Substitutions in a minibinder against an Mrr-like N-terminal domain protein

The surface covered by the binder comprised parts of two helices, a short strand and the adjoining loops of the target, a restriction system protein Mrr-like N-terminal domain-containing protein from Alphaproteobacteria. The binder was a helical minibinder of 77 residues. Nothing was measured experimentally; all structures and effects on binding were computed.

Target sequence: MAKTSERELGLAVMQVLASRSEHKAHVRTLIKNVPNYVTLTDDDRNQSATRPNEEVWEQRVRNLKSHHKSDGNVIKDGYVEHAGRGMYKLTDVGVLHLRSKGLL

Starting binder sequence: MARRFSRALTPREYERMARRAERILRRLRRSKDPKLRRARRYLRAAYREFREAGPGAREVANVLSSALARYERLISQ

A model of the two together, with the target as the first chain:
Amino acid sequence: MAKTSERELGLAVMQVLASRSEHKAHVRTLIKNVPNYVTLTDDDRNQSATRPNEEVWEQRVRNLKSHHKSDGNVIKDGYVEHAGRGMYKLTDVGVLHLRSKGLL
Amino acid sequence: MARRFSRALTPREYERMARRAERILRRLRRSKDPKLRRARRYLRAAYREFREAGPGAREVANVLSSALARYERLISQ
Repeated sequence: MAKTSERELGLAVMQVLASRSEHKAHVRTLIKNVPNYVTLTDDDRNQSATRPNEEVWEQRVRNLKSHHKSDGNVIKDGYVEHAGRGMYKLTDVGVLHLRSKGLL
Repeated sequence: MARRFSRALTPREYERMARRAERILRRLRRSKDPKLRRARRYLRAAYREFREAGPGAREVANVLSSALARYERLISQ
């Protein structure tokens, strides 16, 4: 099946952040916990073409900051912000968005 | 100074805040300062939530109000 959308993956990232103290987490923690909040497809779990020890979905999570101009990207949309080396934080607006979706 | 709402916004208050948000977003669009560009992304997200929620969701209005006050101060510097 097709890969999980950028928006769906981003919503999973936001939910991981919402579960953490101060709504912050290192990208390593995001990778560990994102599967708890989204059903990953077979295409998501393919080996990354450019990173042999990662699945496609893991690479997409690690690339959130660098892809901050992509449609559906939660940093572009103001729901998540970069909070230091490898650290991400859910914004107050991100919290409101999760609540509007019934996910918080 | 950020206004805090303890109840649902009247239609007039809602419209006034929408127009204020749109004005500030337009001014921030012109800046190349990275700090102001980040502020614009956040404010746009807050405004989007505000428009979706409508005047009855005072918590959403309060988040937008706080963002507006902060960023009006920032662009005044």

In the starting model, the binder's second helix placed Tyr42 against target Thr91 and Val93, and Ala45 against target Gly78 and Val93. On the same helix, Arg48 formed hydrogen bonds to target Tyr79 and the backbone of Asp77, and Glu49 to target Tyr79 and His97. From the binder's third helix, Glu59, Val60 and Val63 lay against target Leu96, and Glu59 also formed a salt bridge with target Arg99.

Design 1. Val63Phe replaced a third-helix valine that touched target Leu96. For the binder carrying this substitution, predicted association with the target was favored over that of the starting design. The phenylalanine reached target Asp92 and Val93 as well as Leu96, probably covering this largely nonpolar patch more fully. Elsewhere, binder Arg41 and Tyr42 gained contact with target Gly78 while binder Ala45 lost it, and Tyr42 left target Val93 and formed a hydrogen bond to target Glu81. The substitution was carried forward.

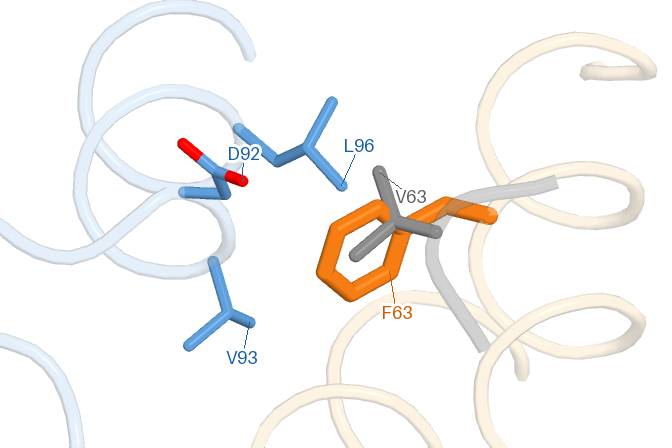
Val63Phe with target Asp92, Val93 and Leu96, showing the old side chain in gray, the new one in orange and target residues in blue. Here and below, any dashes link polar atoms that lie close in one sampled model; the description keeps to bonds found in a majority of the models.

Design 2. Phe63Lys put a flexible, positively charged side chain in place of the ring lying on target Asp92, Val93 and Leu96. When it was applied, binding was predicted to weaken greatly relative to the best design so far. The complex could not be modelled reliably, but lysine was presumably a poor match for the valine and leucine that the ring had covered. Phe63 was retained.

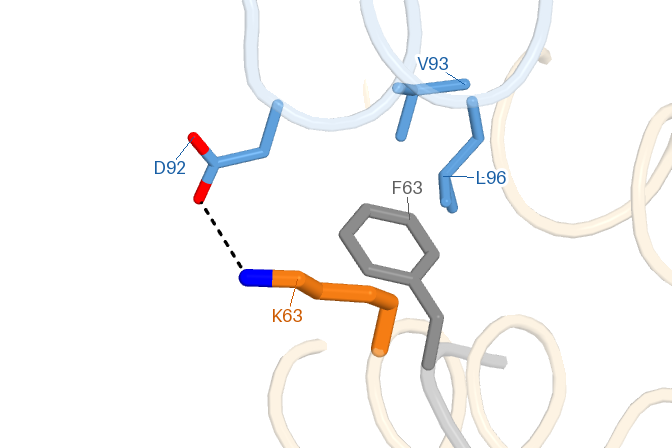
Phe63Lys with target Asp92, Val93 and Leu96.

Design 3. Ser76Ala altered a serine near the end of the binder's third helix that had no consistent contact with the target. The predicted affinity was on par with that of the best design so far. Alanine made no lasting contact either, suggesting that the position lay outside the interface. The substitution was not adopted.

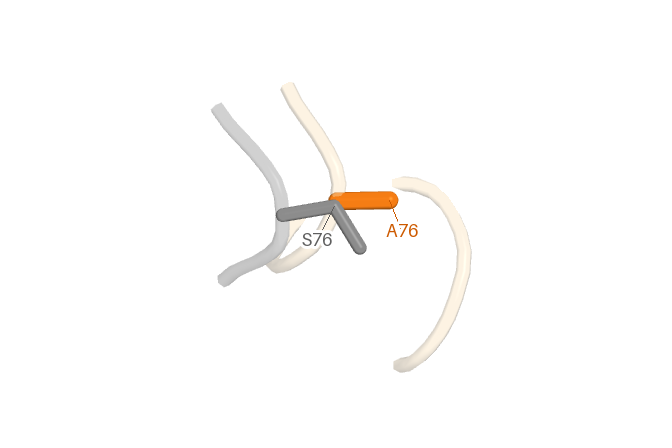
Ser76Ala in the binder, with no target residue near enough to be drawn.

Design 4. Arg41Ser shortened a second-helix residue that rested against target Lys76 and Gly78. With this substitution, computed binding came out weaker than for the best design so far. No dependable placement of the binder was obtained, although serine was plausibly too short to reach the surface that arginine had touched. The substitution was discarded.

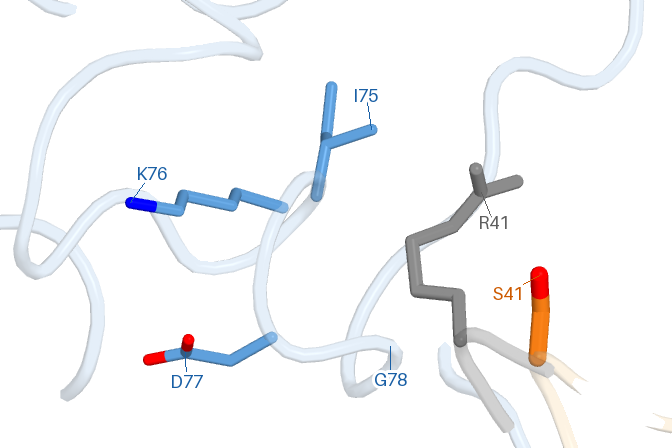
Arg41Ser with target Ile75, Lys76, Asp77 and Gly78.

Design 5. Arg48Lys exchanged one basic residue for another at a second-helix position that was hydrogen-bonded to target Tyr79. The change hurt predicted binding relative to the best design so far, and the binder's position became uncertain. Positive charge alone therefore appeared insufficient, perhaps because lysine lacks the reach and the spread of hydrogen-bond donors that the guanidinium group provides. Arg48 was retained.

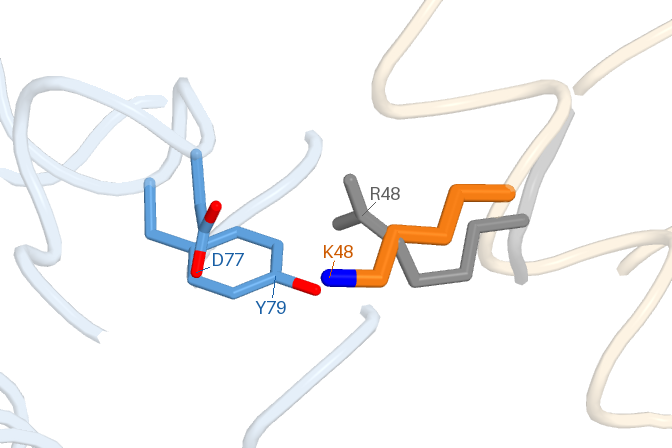
Arg48Lys with target Asp77 and Tyr79.

Design 6. Phe63Gln introduced a neutral amide where the ring met target Asp92, Val93 and Leu96. It yielded a binder expected to grip the target far less firmly than the best design so far. No trustworthy bound arrangement emerged. Because glutamine, like lysine, fared poorly, the likely common cause was the loss of a broad nonpolar face rather than the addition of charge. Phe63 was again retained.

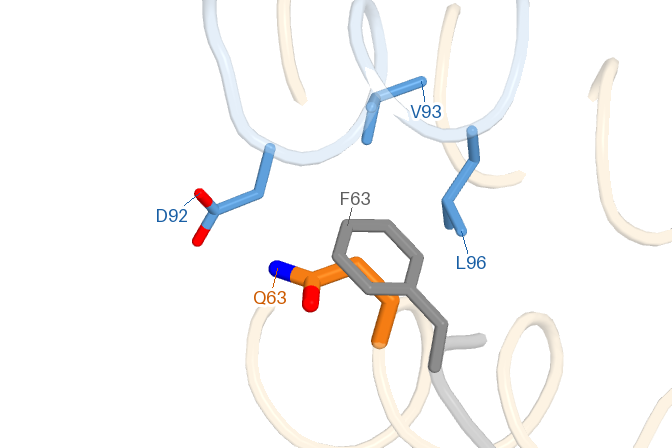
Phe63Gln with target Asp92, Val93 and Leu96.

Design 7. Arg41Trp placed an indole at the second-helix position that touched target Lys76 and Gly78. For this binder, modelled association was favored over that of the best design so far. Tryptophan formed a hydrogen bond to the backbone of target Ile75 and lay against Ile75, Gly78, Val80 and Glu81. In addition, binder Arg38 gained a salt bridge with target Glu81, binder Ala45 regained target Gly78, and binder Arg48 came against target Asp77. The contact of binder Tyr42 with target Gly78 was lost, as was a hydrogen bond from binder Glu49 to target Ser100. The flat indole probably suited the exposed backbone around the glycine, with its NH fixing the ring's orientation. The substitution was carried forward.

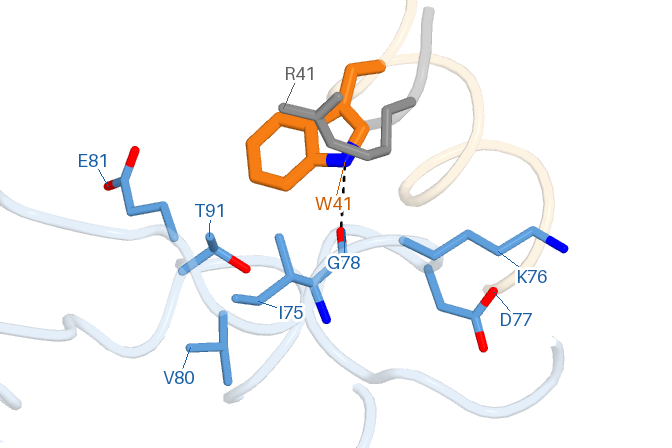
Arg41Trp with target residues including Ile75, Gly78, Val80 and Glu81.

Design 8. Tyr42Ile replaced a second-helix tyrosine that leaned on target Thr91 with a smaller, branched residue. When it was applied, binding was predicted to strengthen over the best design so far. Isoleucine only grazed target Val93, so its contacts did not explain the gain. One possibility was that a smaller neighbor left binder Trp41 more room to settle. The substitution was carried forward.

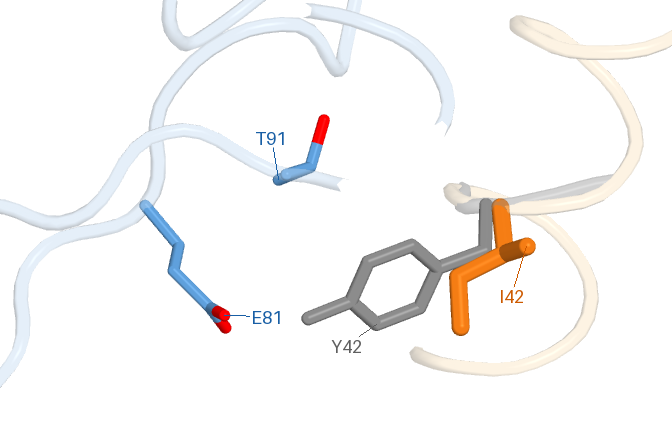
Tyr42Ile with target Glu81 and Thr91.

Design 9. Trp41Arg restored the original residue where tryptophan now bonded to the backbone of target Ile75 and touched Gly78, Val80, Glu81 and Thr91. The predicted binding was looser than for the best design so far. Arginine returned to target Lys76 and Gly78, without the backbone bond or the strand contacts. Binder Ala45 shifted from target Gly78 to Tyr79, binder Arg48 traded its salt bridge with target Asp77 for a hydrogen bond to Tyr79, and binder Glu49 lost its packing against that tyrosine. The indole's advantage thus appeared to hold with either tyrosine or isoleucine beside it, and Trp41 was retained.

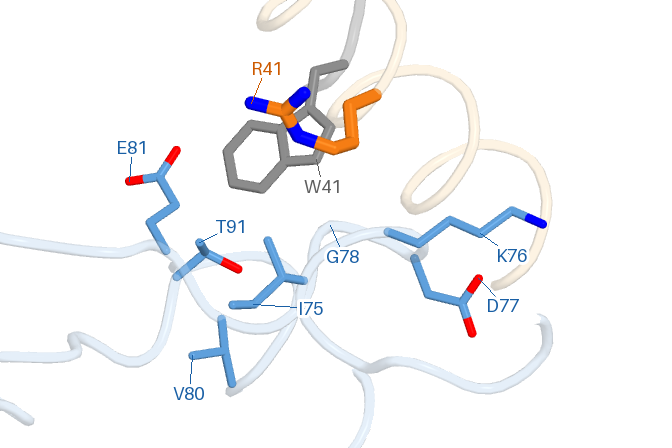
Trp41Arg with target residues including Ile75, Lys76, Gly78 and Val80.

Design 10. Arg37Gln removed the charge from a second-helix residue with no persistent target contact. With this substitution, computed binding came out about equal to that of the best design so far. Glutamine likewise did not engage the target, which suggested that this charge contributed little. The substitution was not adopted.

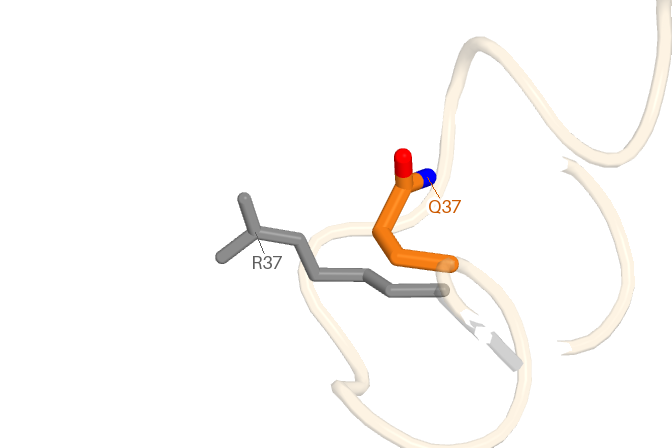
Arg37Gln, with no target residue close enough to be shown.

Design 11. Glu59Lys reversed the charge of a third-helix residue that lay on target Leu96 and formed a salt bridge with target Arg99. The change hurt modelled binding compared with the best design so far. Lysine maintained neither contact, probably because an attraction to Arg99 had become a repulsion. Glu59 was retained.

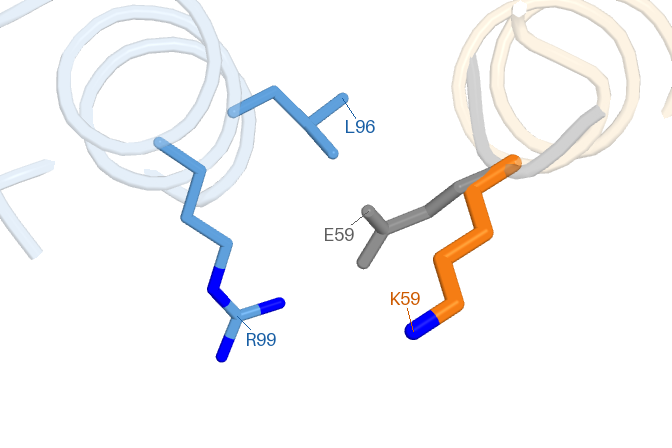
Glu59Lys with target Leu96 and Arg99.

Design 12. Arg38Ile put a nonpolar residue in place of the second-helix arginine paired with target Glu81. It yielded a binder predicted to hold the target less firmly than the best design so far. Isoleucine found no stable partner, and binder Trp41 lost contact with target Thr91. In contrast to its neighbor Arg37, binder Arg38 seemed to matter because its charge was placed to form a specific salt bridge. It was retained.

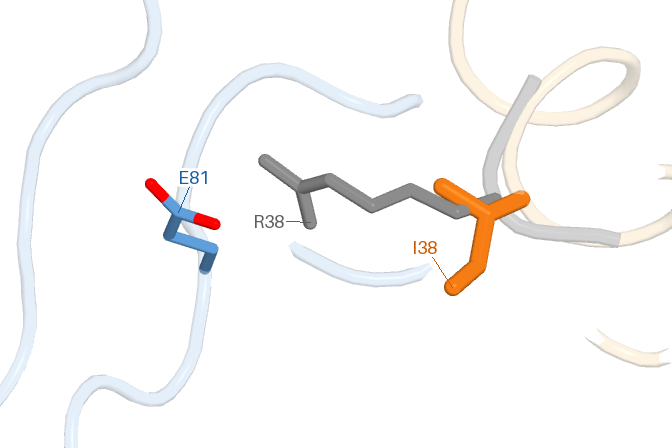
Arg38Ile with target Glu81.

Design 13. Ala45Tyr enlarged a second-helix residue whose methyl group sat against target Gly78 and Val93. For the binder carrying it, predicted association was strongly disfavored relative to the best design so far. The binder could not be placed with confidence. The helix probably approached the target too closely here to admit a tyrosine ring, so aromatic bulk of the kind favored at binder positions 41 and 63 would have pushed the surfaces apart. Ala45 was retained.

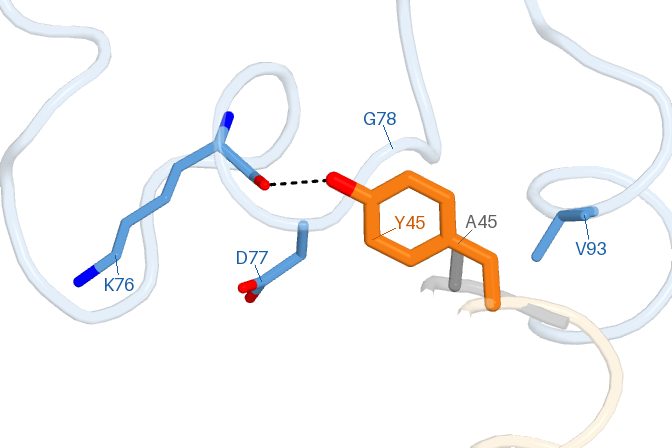
Ala45Tyr with target Lys76, Asp77, Gly78 and Val93.

Design 14. Arg48Glu reversed the charge of the residue that now engaged target Asp77 through packing, a salt bridge and a hydrogen bond to its backbone. When it was applied, binding was expected to weaken relative to the best design so far. Glutamate made no sustained contact, and binder Glu49 lost its packing against target Tyr79. Repulsion from Asp77 was a likely factor, although the earlier lysine result suggested that arginine's shape and hydrogen bonding also mattered. Arg48 was retained.

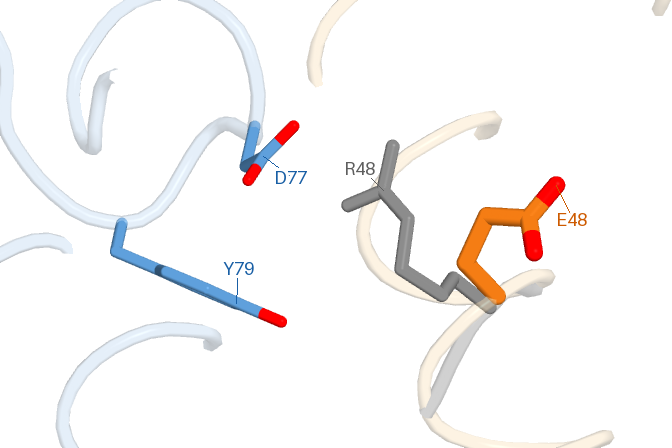
Arg48Glu with target Asp77 and Tyr79.

Design 15. Phe63His substituted a smaller, more polar ring for the one spanning target Asp92, Val93 and Leu96. The computed binding was looser than for the best design so far. Histidine kept Val93 and Leu96 but lost Asp92, while binder Glu49 gained contact with target Val93. The penalty was milder than those of lysine and glutamine in an earlier background, suggesting that a flat ring preserved part of the packing but that a larger, nonpolar one suited the patch better. Phe63 was retained.

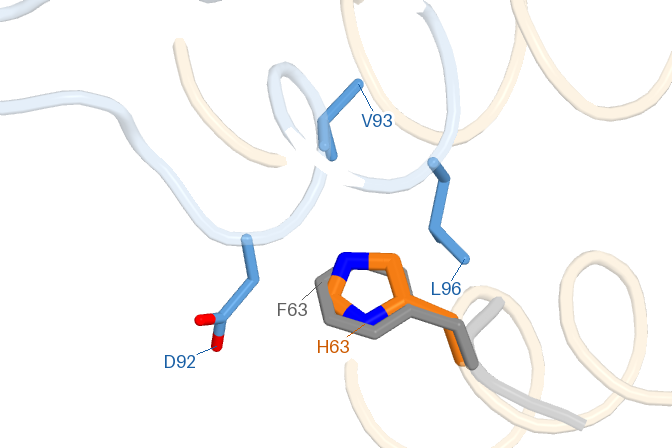
Phe63His with target Asp92, Val93 and Leu96.

Design 16. Glu49Leu replaced a second-helix glutamate that both touched and formed hydrogen bonds with target Tyr79 and His97. It yielded a binder predicted to grip the target much less firmly than the best design so far. Leucine lay against target Val93, Leu96 and His97, but the hydrogen bonds were gone. The added nonpolar contact apparently could not compensate for depriving the tyrosine and histidine of their polar partner. Glu49 was retained.

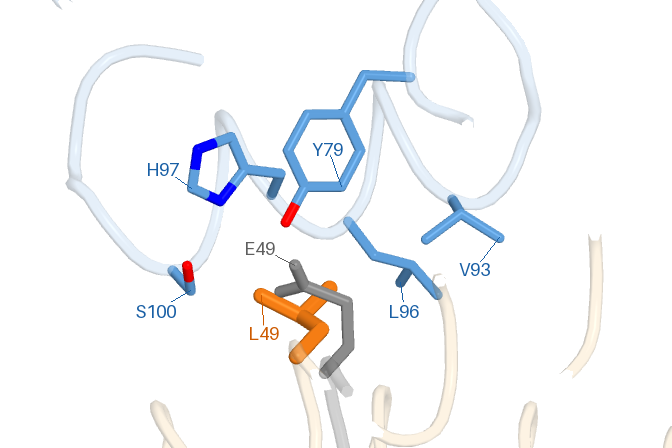
Glu49Leu with target Tyr79, Val93, Leu96, His97 and Ser100.

The best design overall was design 8, which carried Arg41Trp + Tyr42Ile + Val63Phe. Its predicted binding was far better than that of the starting design, and its interface was modelled with confidence.

Final binder sequence: MARRFSRALTPREYERMARRAERILRRLRRSKDPKLRRARWILRAAYREFREAGPGAREVANFLSSALARYERLISQ

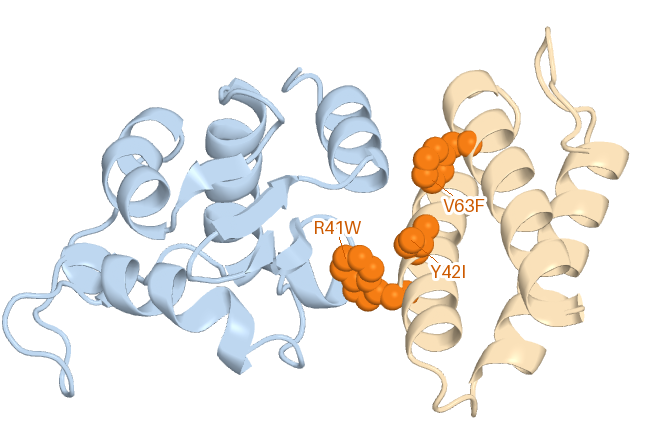
The whole final complex, with the target in pale blue, the binder in pale orange and the side chains that differ from the start as orange spheres.

Taken together, the predictions favored two aromatic residues on the binder: tryptophan at position 41, to cover the target surface around Gly78 and Val80 and bond to the Ile75 backbone, and phenylalanine at position 63, to cover target Asp92, Val93 and Leu96. They favored a small residue, alanine, at the close approach of binder position 45, and isoleucine over tyrosine at position 42, for reasons the contacts left open. They also favored matched polar pairs, with binder Arg38 facing target Glu81, binder Arg48 facing target Asp77, binder Glu59 facing target Arg99, and binder Glu49 bonded to target Tyr79 and His97. The single substitutions tried at binder positions 37 and 76 made little predicted difference.

The changes most to be avoided, by these predictions, were bulk at position 45, a flexible polar or charged side chain at position 63, and a nonpolar replacement for Glu49. Smaller but clear predicted penalties followed charge reversal at position 48 or 59, removal of the salt bridge at position 38, serine or arginine at position 41, and even the seemingly conservative choices of lysine at position 48 and histidine at position 63.